The target is serine acetyltransferase from Bacillaceae.

Target sequence: MENLKRDIKVNKFSDPTKACLFITYRLGNWVYYNLKIPLFRELVLFIYKILDLIFIRIINNAQIPARAKIGGGLRLPHGGNGIIIHPNAEIGENCTIFHQVTIGYKDSPTKSYGPPILKNSVYVGAGAKILGDIIIEDESIIGANAVVVKNVPLKSTAVGIPAQIIKQAKK

Starting nanobody, numbered sequentially like the target: QVQLVESGGGLVRTGGSLRLSCAASGSLSSIVVTKWYRQAPGLQREWIATILDEDYTRYASSVEGRFTGSRENEETVYLYLNNLEPEDTAVYYCEVLDLARRASYWGQGTQVTVSS

Co-folded model of the target and the binder:
Amino acid sequence: MENLKRDIKVNKFSDPTKACLFITYRLGNWVYYNLKIPLFRELVLFIYKILDLIFIRIINNAQIPARAKIGGGLRLPHGGNGIIIHPNAEIGENCTIFHQVTIGYKDSPTKSYGPPILKNSVYVGAGAKILGDIIIEDESIIGANAVVVKNVPLKSTAVGIPAQIIKQAKK
Amino acid sequence: QVQLVESGGGLVRTGGSLRLSCAASGSLSSIVVTKWYRQAPGLQREWIATILDEDYTRYASSVEGRFTGSRENEETVYLYLNNLEPEDTAVYYCEVLDLARRASYWGQGTQVTVSS
Repeated sequence: MENLKRDIKVNKFSDPTKACLFITYRLGNWVYYNLKIPLFRELVLFIYKILDLIFIRIINNAQIPARAKIGGGLRLPHGGNGIIIHPNAEIGENCTIFHQVTIGYKDSPTKSYGPPILKNSVYVGAGAKILGDIIIEDESIIGANAVVVKNVPLKSTAVGIPAQIIKQAKK
Repeated sequence: QVQLVESGGGLVRTGGSLRLSCAASGSLSSIVVTKWYRQAPGLQREWIATILDEDYTRYASSVEGRFTGSRENEETVYLYLNNLEPEDTAVYYCEVLDLARRASYWGQGTQVTVSS
């Protein structure tokens, strides 16, 4: 409830399908972690799966799983369009995530690395891929279409393929 | 070469307001991040604001609620300084990060002096 209220404060809802996305994810997340009544939990999770199919997977063409831990105040300027978040991902408070963003594991021929952890107030530009066992620290900015496979320090800006930190010019 | 020019500084009484501007002399890419810093005499440069777009702005706790940034376009950003206090006296600098060029640029700074 509190997280949903915070989400509402930071988003524009001229399109009601964005509101449905937030309600569906926050319901699913709360049920997944908090509801302990056996048969009732199964019923609500079944209803949630139907809502997820409609409002997240079909209408928003997204995957934002109930198990993913996402802090309140999530800003989605273009709704969920093309966003894919791994169930094990963690995302802090007040983050901004644009369309076509992937937050998931990095696979190699021999092993899989993940999940990514995004801290608070991270800005993720359109089309960015955040992959692997990495930490994106507070108040960092990920440029559009960046492929981030290394940690991003506090208040840094990462851009490019593969993403690199923009060096601050000395004055 | 892109060069930044800060302007709008000056002398103001406590409680006054100023509008600083950060303007680029050349073309920037369509996605840039503007940061504001200030440096009082004898102190280290202090980050005070980050301005990306109309919906992503961040401020240092020392100025939050009093300073507001806005982006006019890719090349021009304003920083509104309200309810100024003597401790806000400093040289104010902007830094622009051009994400496509993977480059950052600095201005020369503009002096803000707040009298009691």

All structures and binding effects described here are computed predictions, not measurements.

## Mutant 1

The edits are I to D at position 31 in CDR1, L to F at 52 in CDR2, and S to Y at 104 in CDR3. I31 grazes target A144, L52 rests on target Y123, and S104 hydrogen-bonds to the target backbone at K167 and A169.

Predicted binding is improved, and this becomes the working design. D31 hydrogen-bonds to the backbone of target A144, F52 covers target Y123 and I141, and Y104 lies along target I166, K167 and Q168. The rings may bury more surface, though no edit can be credited individually.

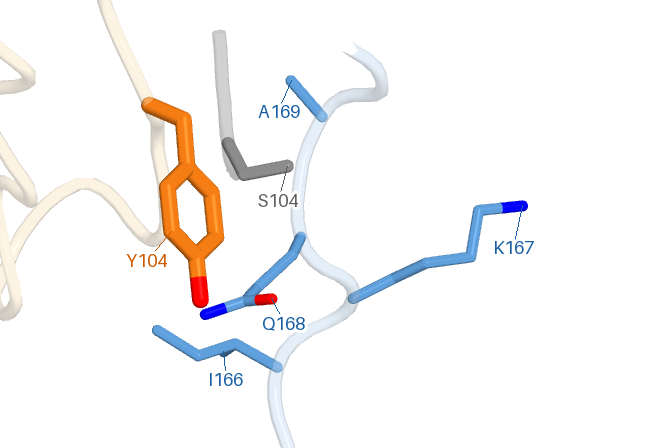
S to Y at position 104 beside target I166 to A169, with the old side chain gray, the new one orange and the target blue. The close-ups each come from a single predicted structure, whose polar contacts are dashed; the description keeps to bonds found in a majority of the models.

## Mutant 2

This mutant changes F to L at position 52 and, in CDR3, L to I at 99 and A to L at 103. F52 contacts target Y123 and I141, L99 contacts target I141 and V159, and A103 has no steady partner.

It is predicted to bind far worse, with no reliable pose. All three edits preserve hydrophobic character, so shape may be the problem.

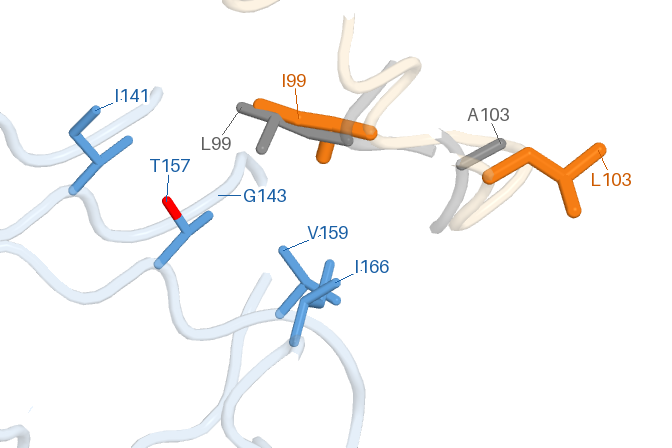
L to I at position 99 and A to L at 103, with target I141, V159 and I166.

## Mutant 3

The edits are D to F at position 31, which bonds to target A144, and Y to Q at 56, where the CDR2 ring leans on target R75 and Y123.

Predicted binding is sharply reduced, and the binder's placement becomes uncertain. Losing either the hydrogen bond or the ring's flat packing surface could be responsible.

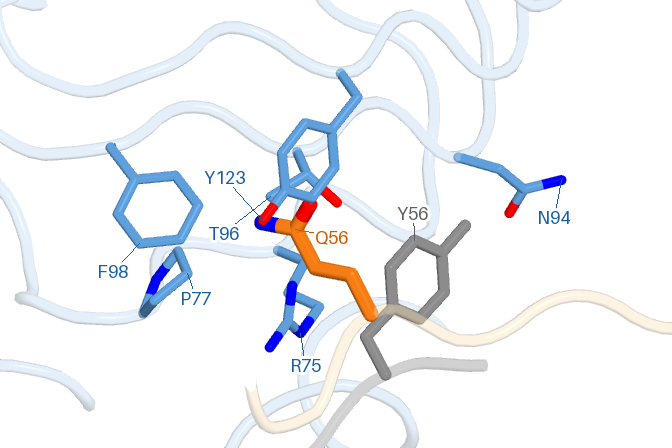
Y to Q at position 56, overlaid near target R75, F98 and Y123.

## Mutant 4

CDR3 receives L to A at position 97, L to E at 99, and Y to A at 104. L97 touches target T157 and I166, L99 touches target I141 and V159, and Y104 spans target I166 to Q168.

Together these are predicted to impair binding severely, leaving no dependable pose. Trimming two side chains while placing a charge against nonpolar residues probably removes too much hydrophobic contact.

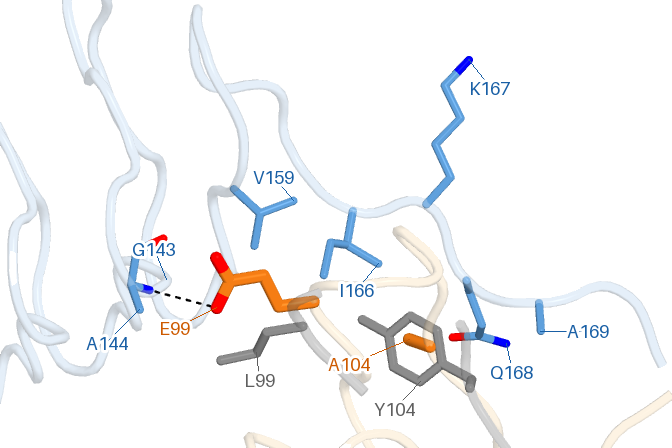
Y to A at position 104 and L to E at 99, with target V159 and I166 to A169.

## Mutant 5

The edits are D to T at position 31, the partner of target A144, and L to Y at 97, which sits against target T157 and I166.

The mutant is predicted to bind much worse, and no arrangement is convincing. Tyrosine may be too bulky at 97, but the edit at 31 could also contribute.

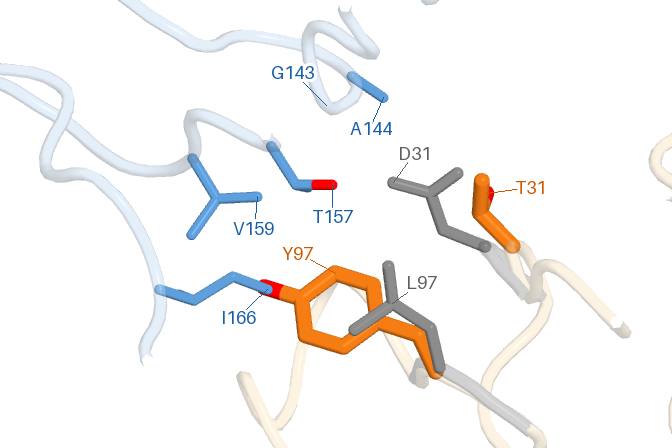
L to Y at position 97 and D to T at 31, overlaid near target A144, T157 and I166.

## Mutant 6

A single edit, L to D at position 97, replaces the leucine touching target T157 and I166.

Predicted binding is essentially unchanged, so the working design keeps L97. D97 only brushes target T157 and K167, and binder Y104 loses some packing, but binder E95 gains a salt bridge to K167. That gain may offset the losses.

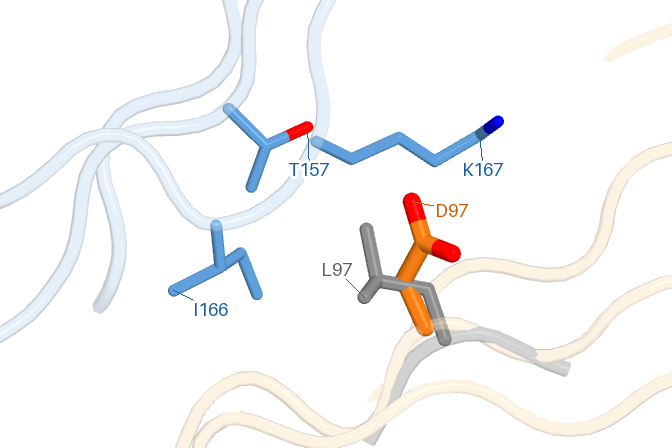
L to D at position 97, with target T157, I166 and K167.

## Mutant 7

The edit is Y to D at position 56, whose ring contacts target R75 and Y123.

This is predicted to weaken binding greatly, and no trustworthy pose remains. An acid near arginine might look attractive, but short aspartate apparently cannot replace the ring's broad contact.

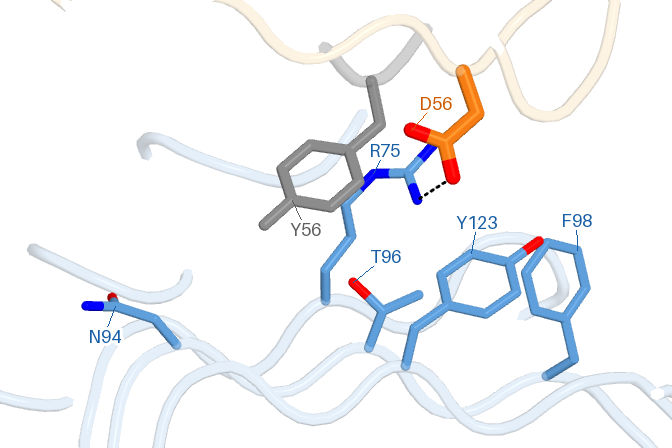
Y to D at position 56, with target R75, F98 and Y123.

## Mutant 8

The edits are K to L at position 35, D to T at 53, and L to F at 99. K35 in CDR1 has no steady contact, D53 in CDR2 forms a salt bridge with target R75 and a hydrogen bond with target Y123, and L99 meets target I141 and V159.

Predicted binding is strongly reduced, with the pose unresolved. Threonine cannot supply the charge pair, and phenylalanine may crowd its neighbors; either could be costly.

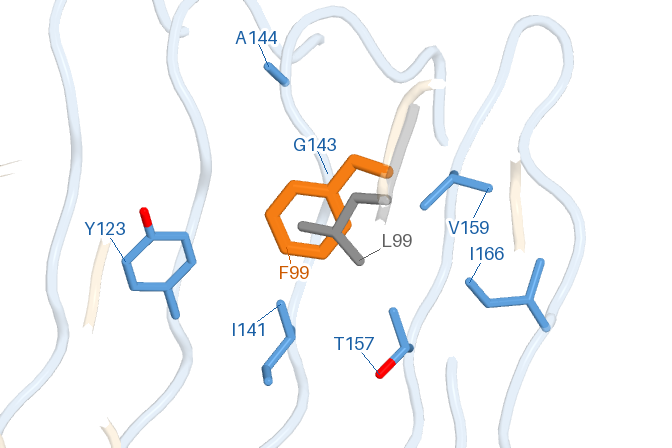
L to F at position 99, with target I141, T157 and V159.

## Mutant 9

This mutant carries D to L at position 55, R to W at 58, and Y to R at 104. In CDR2, D55 pairs with target K12 and R58 bonds to the backbone of target S121, while Y104 covers target I166 to Q168.

It is predicted to bind far worse and has no credible pose. Two polar contacts and an aromatic ring are disturbed at once, so the cause is unclear.

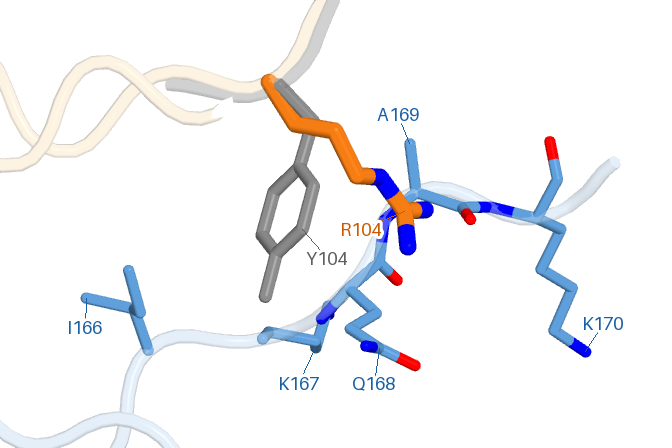
Y to R at position 104, overlaid near target I166 to K170.

## Mutant 10

The edits are D to N at position 55, the salt-bridge partner of target K12, and R to H at 102, a CDR3 residue touching target V159 and I166.

Predicted binding stays about level, and neither edit is kept. N55 makes no lasting contact, H102 retains V159, and binder W106 gains a hydrogen bond to the backbone of target A169. The bridge to K12 appears dispensable.

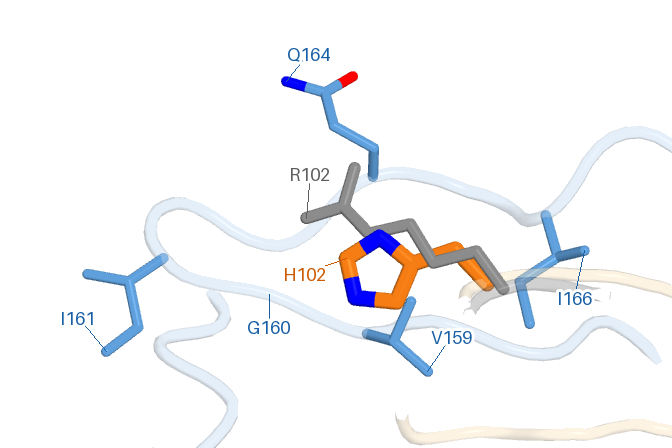
R to H at position 102, with target V159 and I166.

## Mutant 11

The edits are D to G at position 31 and D to G at 55. These aspartates engage the target's A144 backbone and K12 side chain, respectively.

The pair is predicted to strengthen binding and enters the working design. Neither glycine contacts the target steadily, but binder E54 takes over from D53 in bonding to target R75 and Y123. Glycine's flexibility may let CDR2 settle more favorably, although the two effects cannot be separated.

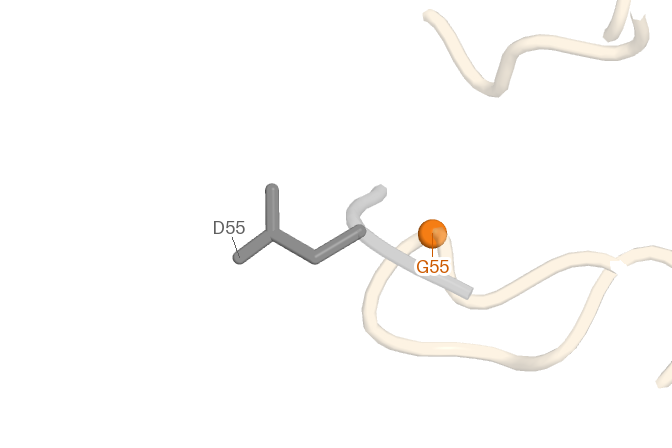
D to G at position 55 with the designs overlaid and no target residue close enough to draw.

## Mutant 12

The edits are V to I at position 33 in CDR1, K to R at 35, and Y to R at 104. V33 rests on target I141, K35 skims target K155, and Y104 lines target I166 to Q168.

Predicted binding is greatly reduced, and placement is unreliable. As in mutant 9, R104 would bring positive charge near target K167, a plausible but unisolated cause.

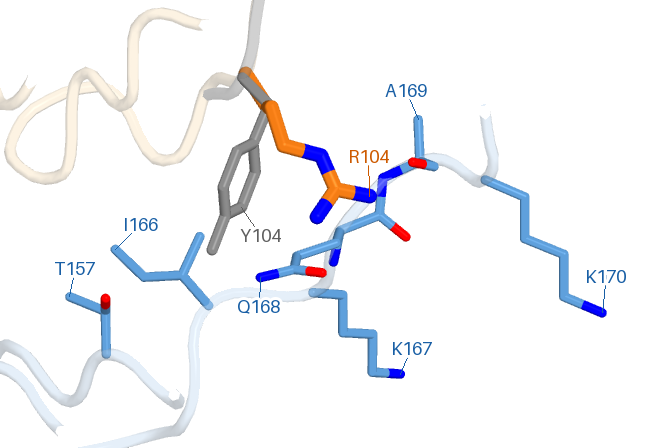
Y to R at position 104, overlaid near target I166, K167 and Q168.

## Mutant 13

CDR2 receives F to H at position 52, Y to H at 56, and R to N at 58. F52 contacts target Y123 and I141, Y56 contacts target R75 and Y123, and R58 now pairs with target E139.

These edits are predicted to impair binding heavily, with no well-defined pose. Smaller, more polar histidines probably cover Y123 poorly, and asparagine cannot form the salt bridge.

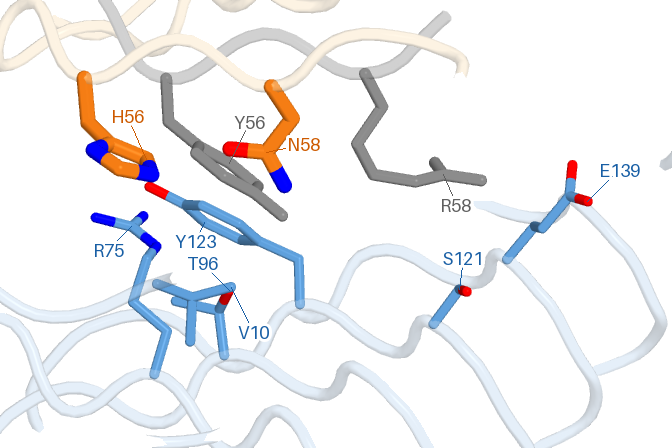
Y to H at position 56 and R to N at 58, with target R75, Y123 and E139.

## Mutant 14

The sole edit is F to L at position 52, which lies against target Y123 and I141.

The mutant is predicted to bind worse, so F52 stays. Leucine reaches both partners, but binder D53 replaces E54 at target R75 and Y123, and binder Y56 loses R75. The larger ring may help hold the surrounding loop in place.

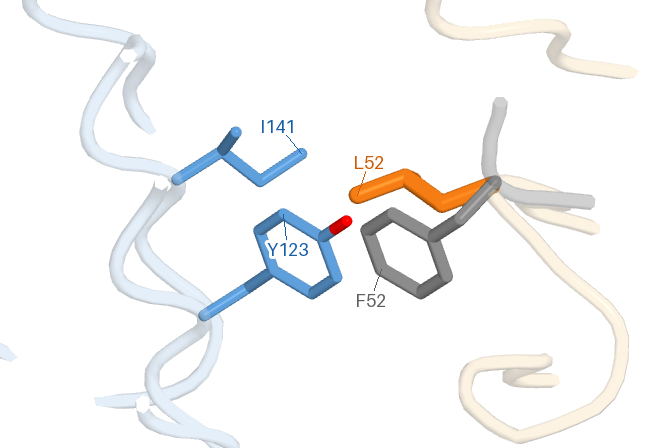
F to L at position 52, with target Y123 and I141.

## Mutant 15

The edit is A to L at position 103, where alanine has no consistent target contact.

Predicted binding is improved, and L103 joins the working design. It packs against target A169, the pose shifts, and the backbones of binder R102 and Y104 hydrogen-bond to that of target K167. The added nonpolar contact may help CDR3 align with this stretch. In hindsight, the loss in mutant 2 probably came from its other edits.

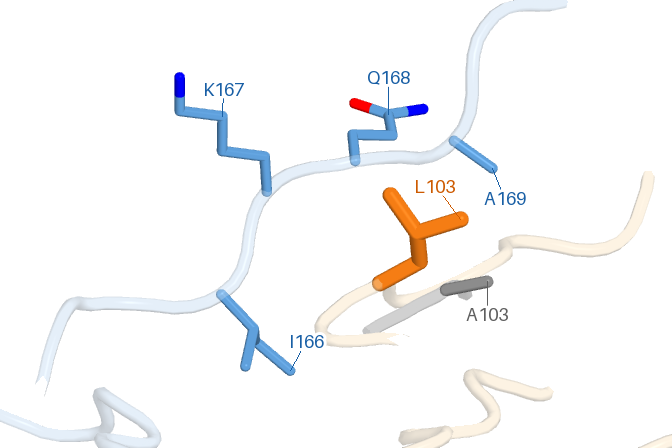
A to L at position 103, with target I166 to A169.

## Mutant 16

The edits are F to L at position 52, against target Y123 and I141, and R to E at 102, which touches target V159 and pairs with the backbone of target K167.

Predicted binding is markedly reduced. In a shifted pose, L52 keeps its partners and E102 touches target V159 and I166, but the backbone bond at 102 disappears, as do binder E54's contacts. The drop exceeds that of mutant 14, suggesting that glutamate adds a cost.

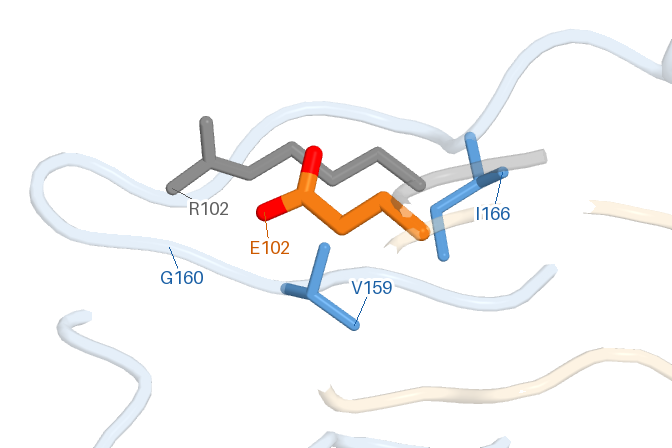
R to E at position 102, with target V159, G160 and I166.

## Mutant 17

This mutant combines G to D at position 55, L to I at 99, and R to E at 102. G55 has no steady partner, L99 contacts target T157 and V159, and R102 engages target V159 and K167.

It is predicted to bind much worse. The pose moves, and although D55 regains target K12, I99 barely reaches the surface, E102 lacks the backbone bond, and binder E54 loses its partners. Isoleucine's earlier branching may fit poorly, though the blame could be shared.

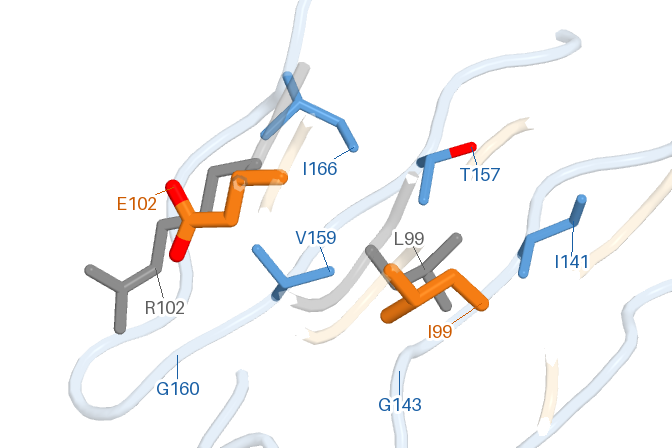
R to E at position 102 and L to I at 99, with target I141, V159 and I166.

## Mutant 18

The edits are Y to F at position 56, R to K at 102, and L to A at 103. Y56 contacts target R75 and Y123, R102 meets target V159 and K167, and L103 rests on target A169.

The combination is predicted to weaken binding and is not kept. F56 retains both partners and K102 touches target V159 and I166, but A103 loses its contact, and the backbone pairing at 102 and 104 disappears as the pose shifts. Undoing the gain of mutant 15 may be explanation enough.

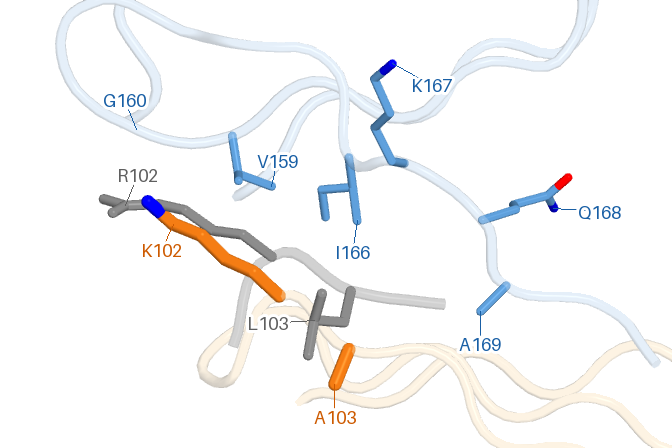
R to K at position 102 and L to A at 103, with target V159 and I166 to A169.

## The resulting design

Mutant 15 is the best overall, with a confidently modelled interface and far better predicted binding than the start. It carries I to G at position 31, L to F at 52, D to G at 55, A to L at 103, and S to Y at 104.

Final sequence: QVQLVESGGGLVRTGGSLRLSCAASGSLSSGVVTKWYRQAPGLQREWIATIFDEGYTRYASSVEGRFTGSRENEETVYLYLNNLEPEDTAVYYCEVLDLARRLYYWGQGTQVTVSS

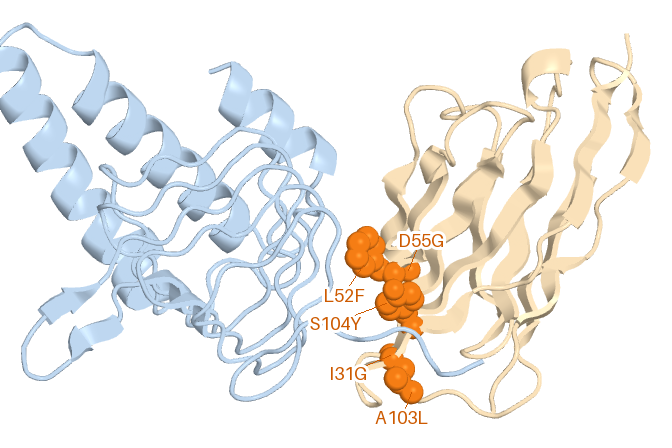
The final complex, with the target pale blue, the binder pale orange and side chains that differ from the start as orange spheres.

## What this target wants

The predictions favor two contact regions. In CDR2, aromatic rings at binder positions 52 and 56 cover target Y123 and its neighbors I141 and R75, while an acid, here E54, bonds to R75 and Y123. Glycines at 31 and 55 are favored as a pair, despite giving up polar contacts.

In CDR3, the predictions favor L99 against target T157 and V159, L103 against target A169, and Y104 along target I166 to Q168, with binder R102 and Y104 pairing backbone to backbone with this last stretch. Binder L97 touches target I166, but aspartate is tolerated there in an earlier design.

The clearest things to avoid are aspartate at 56, leucine at 52, and shrinking 103 back to alanine. Replacing L99 or Y104, or putting glutamate at 102, also accompanies large predicted losses, though always alongside other edits.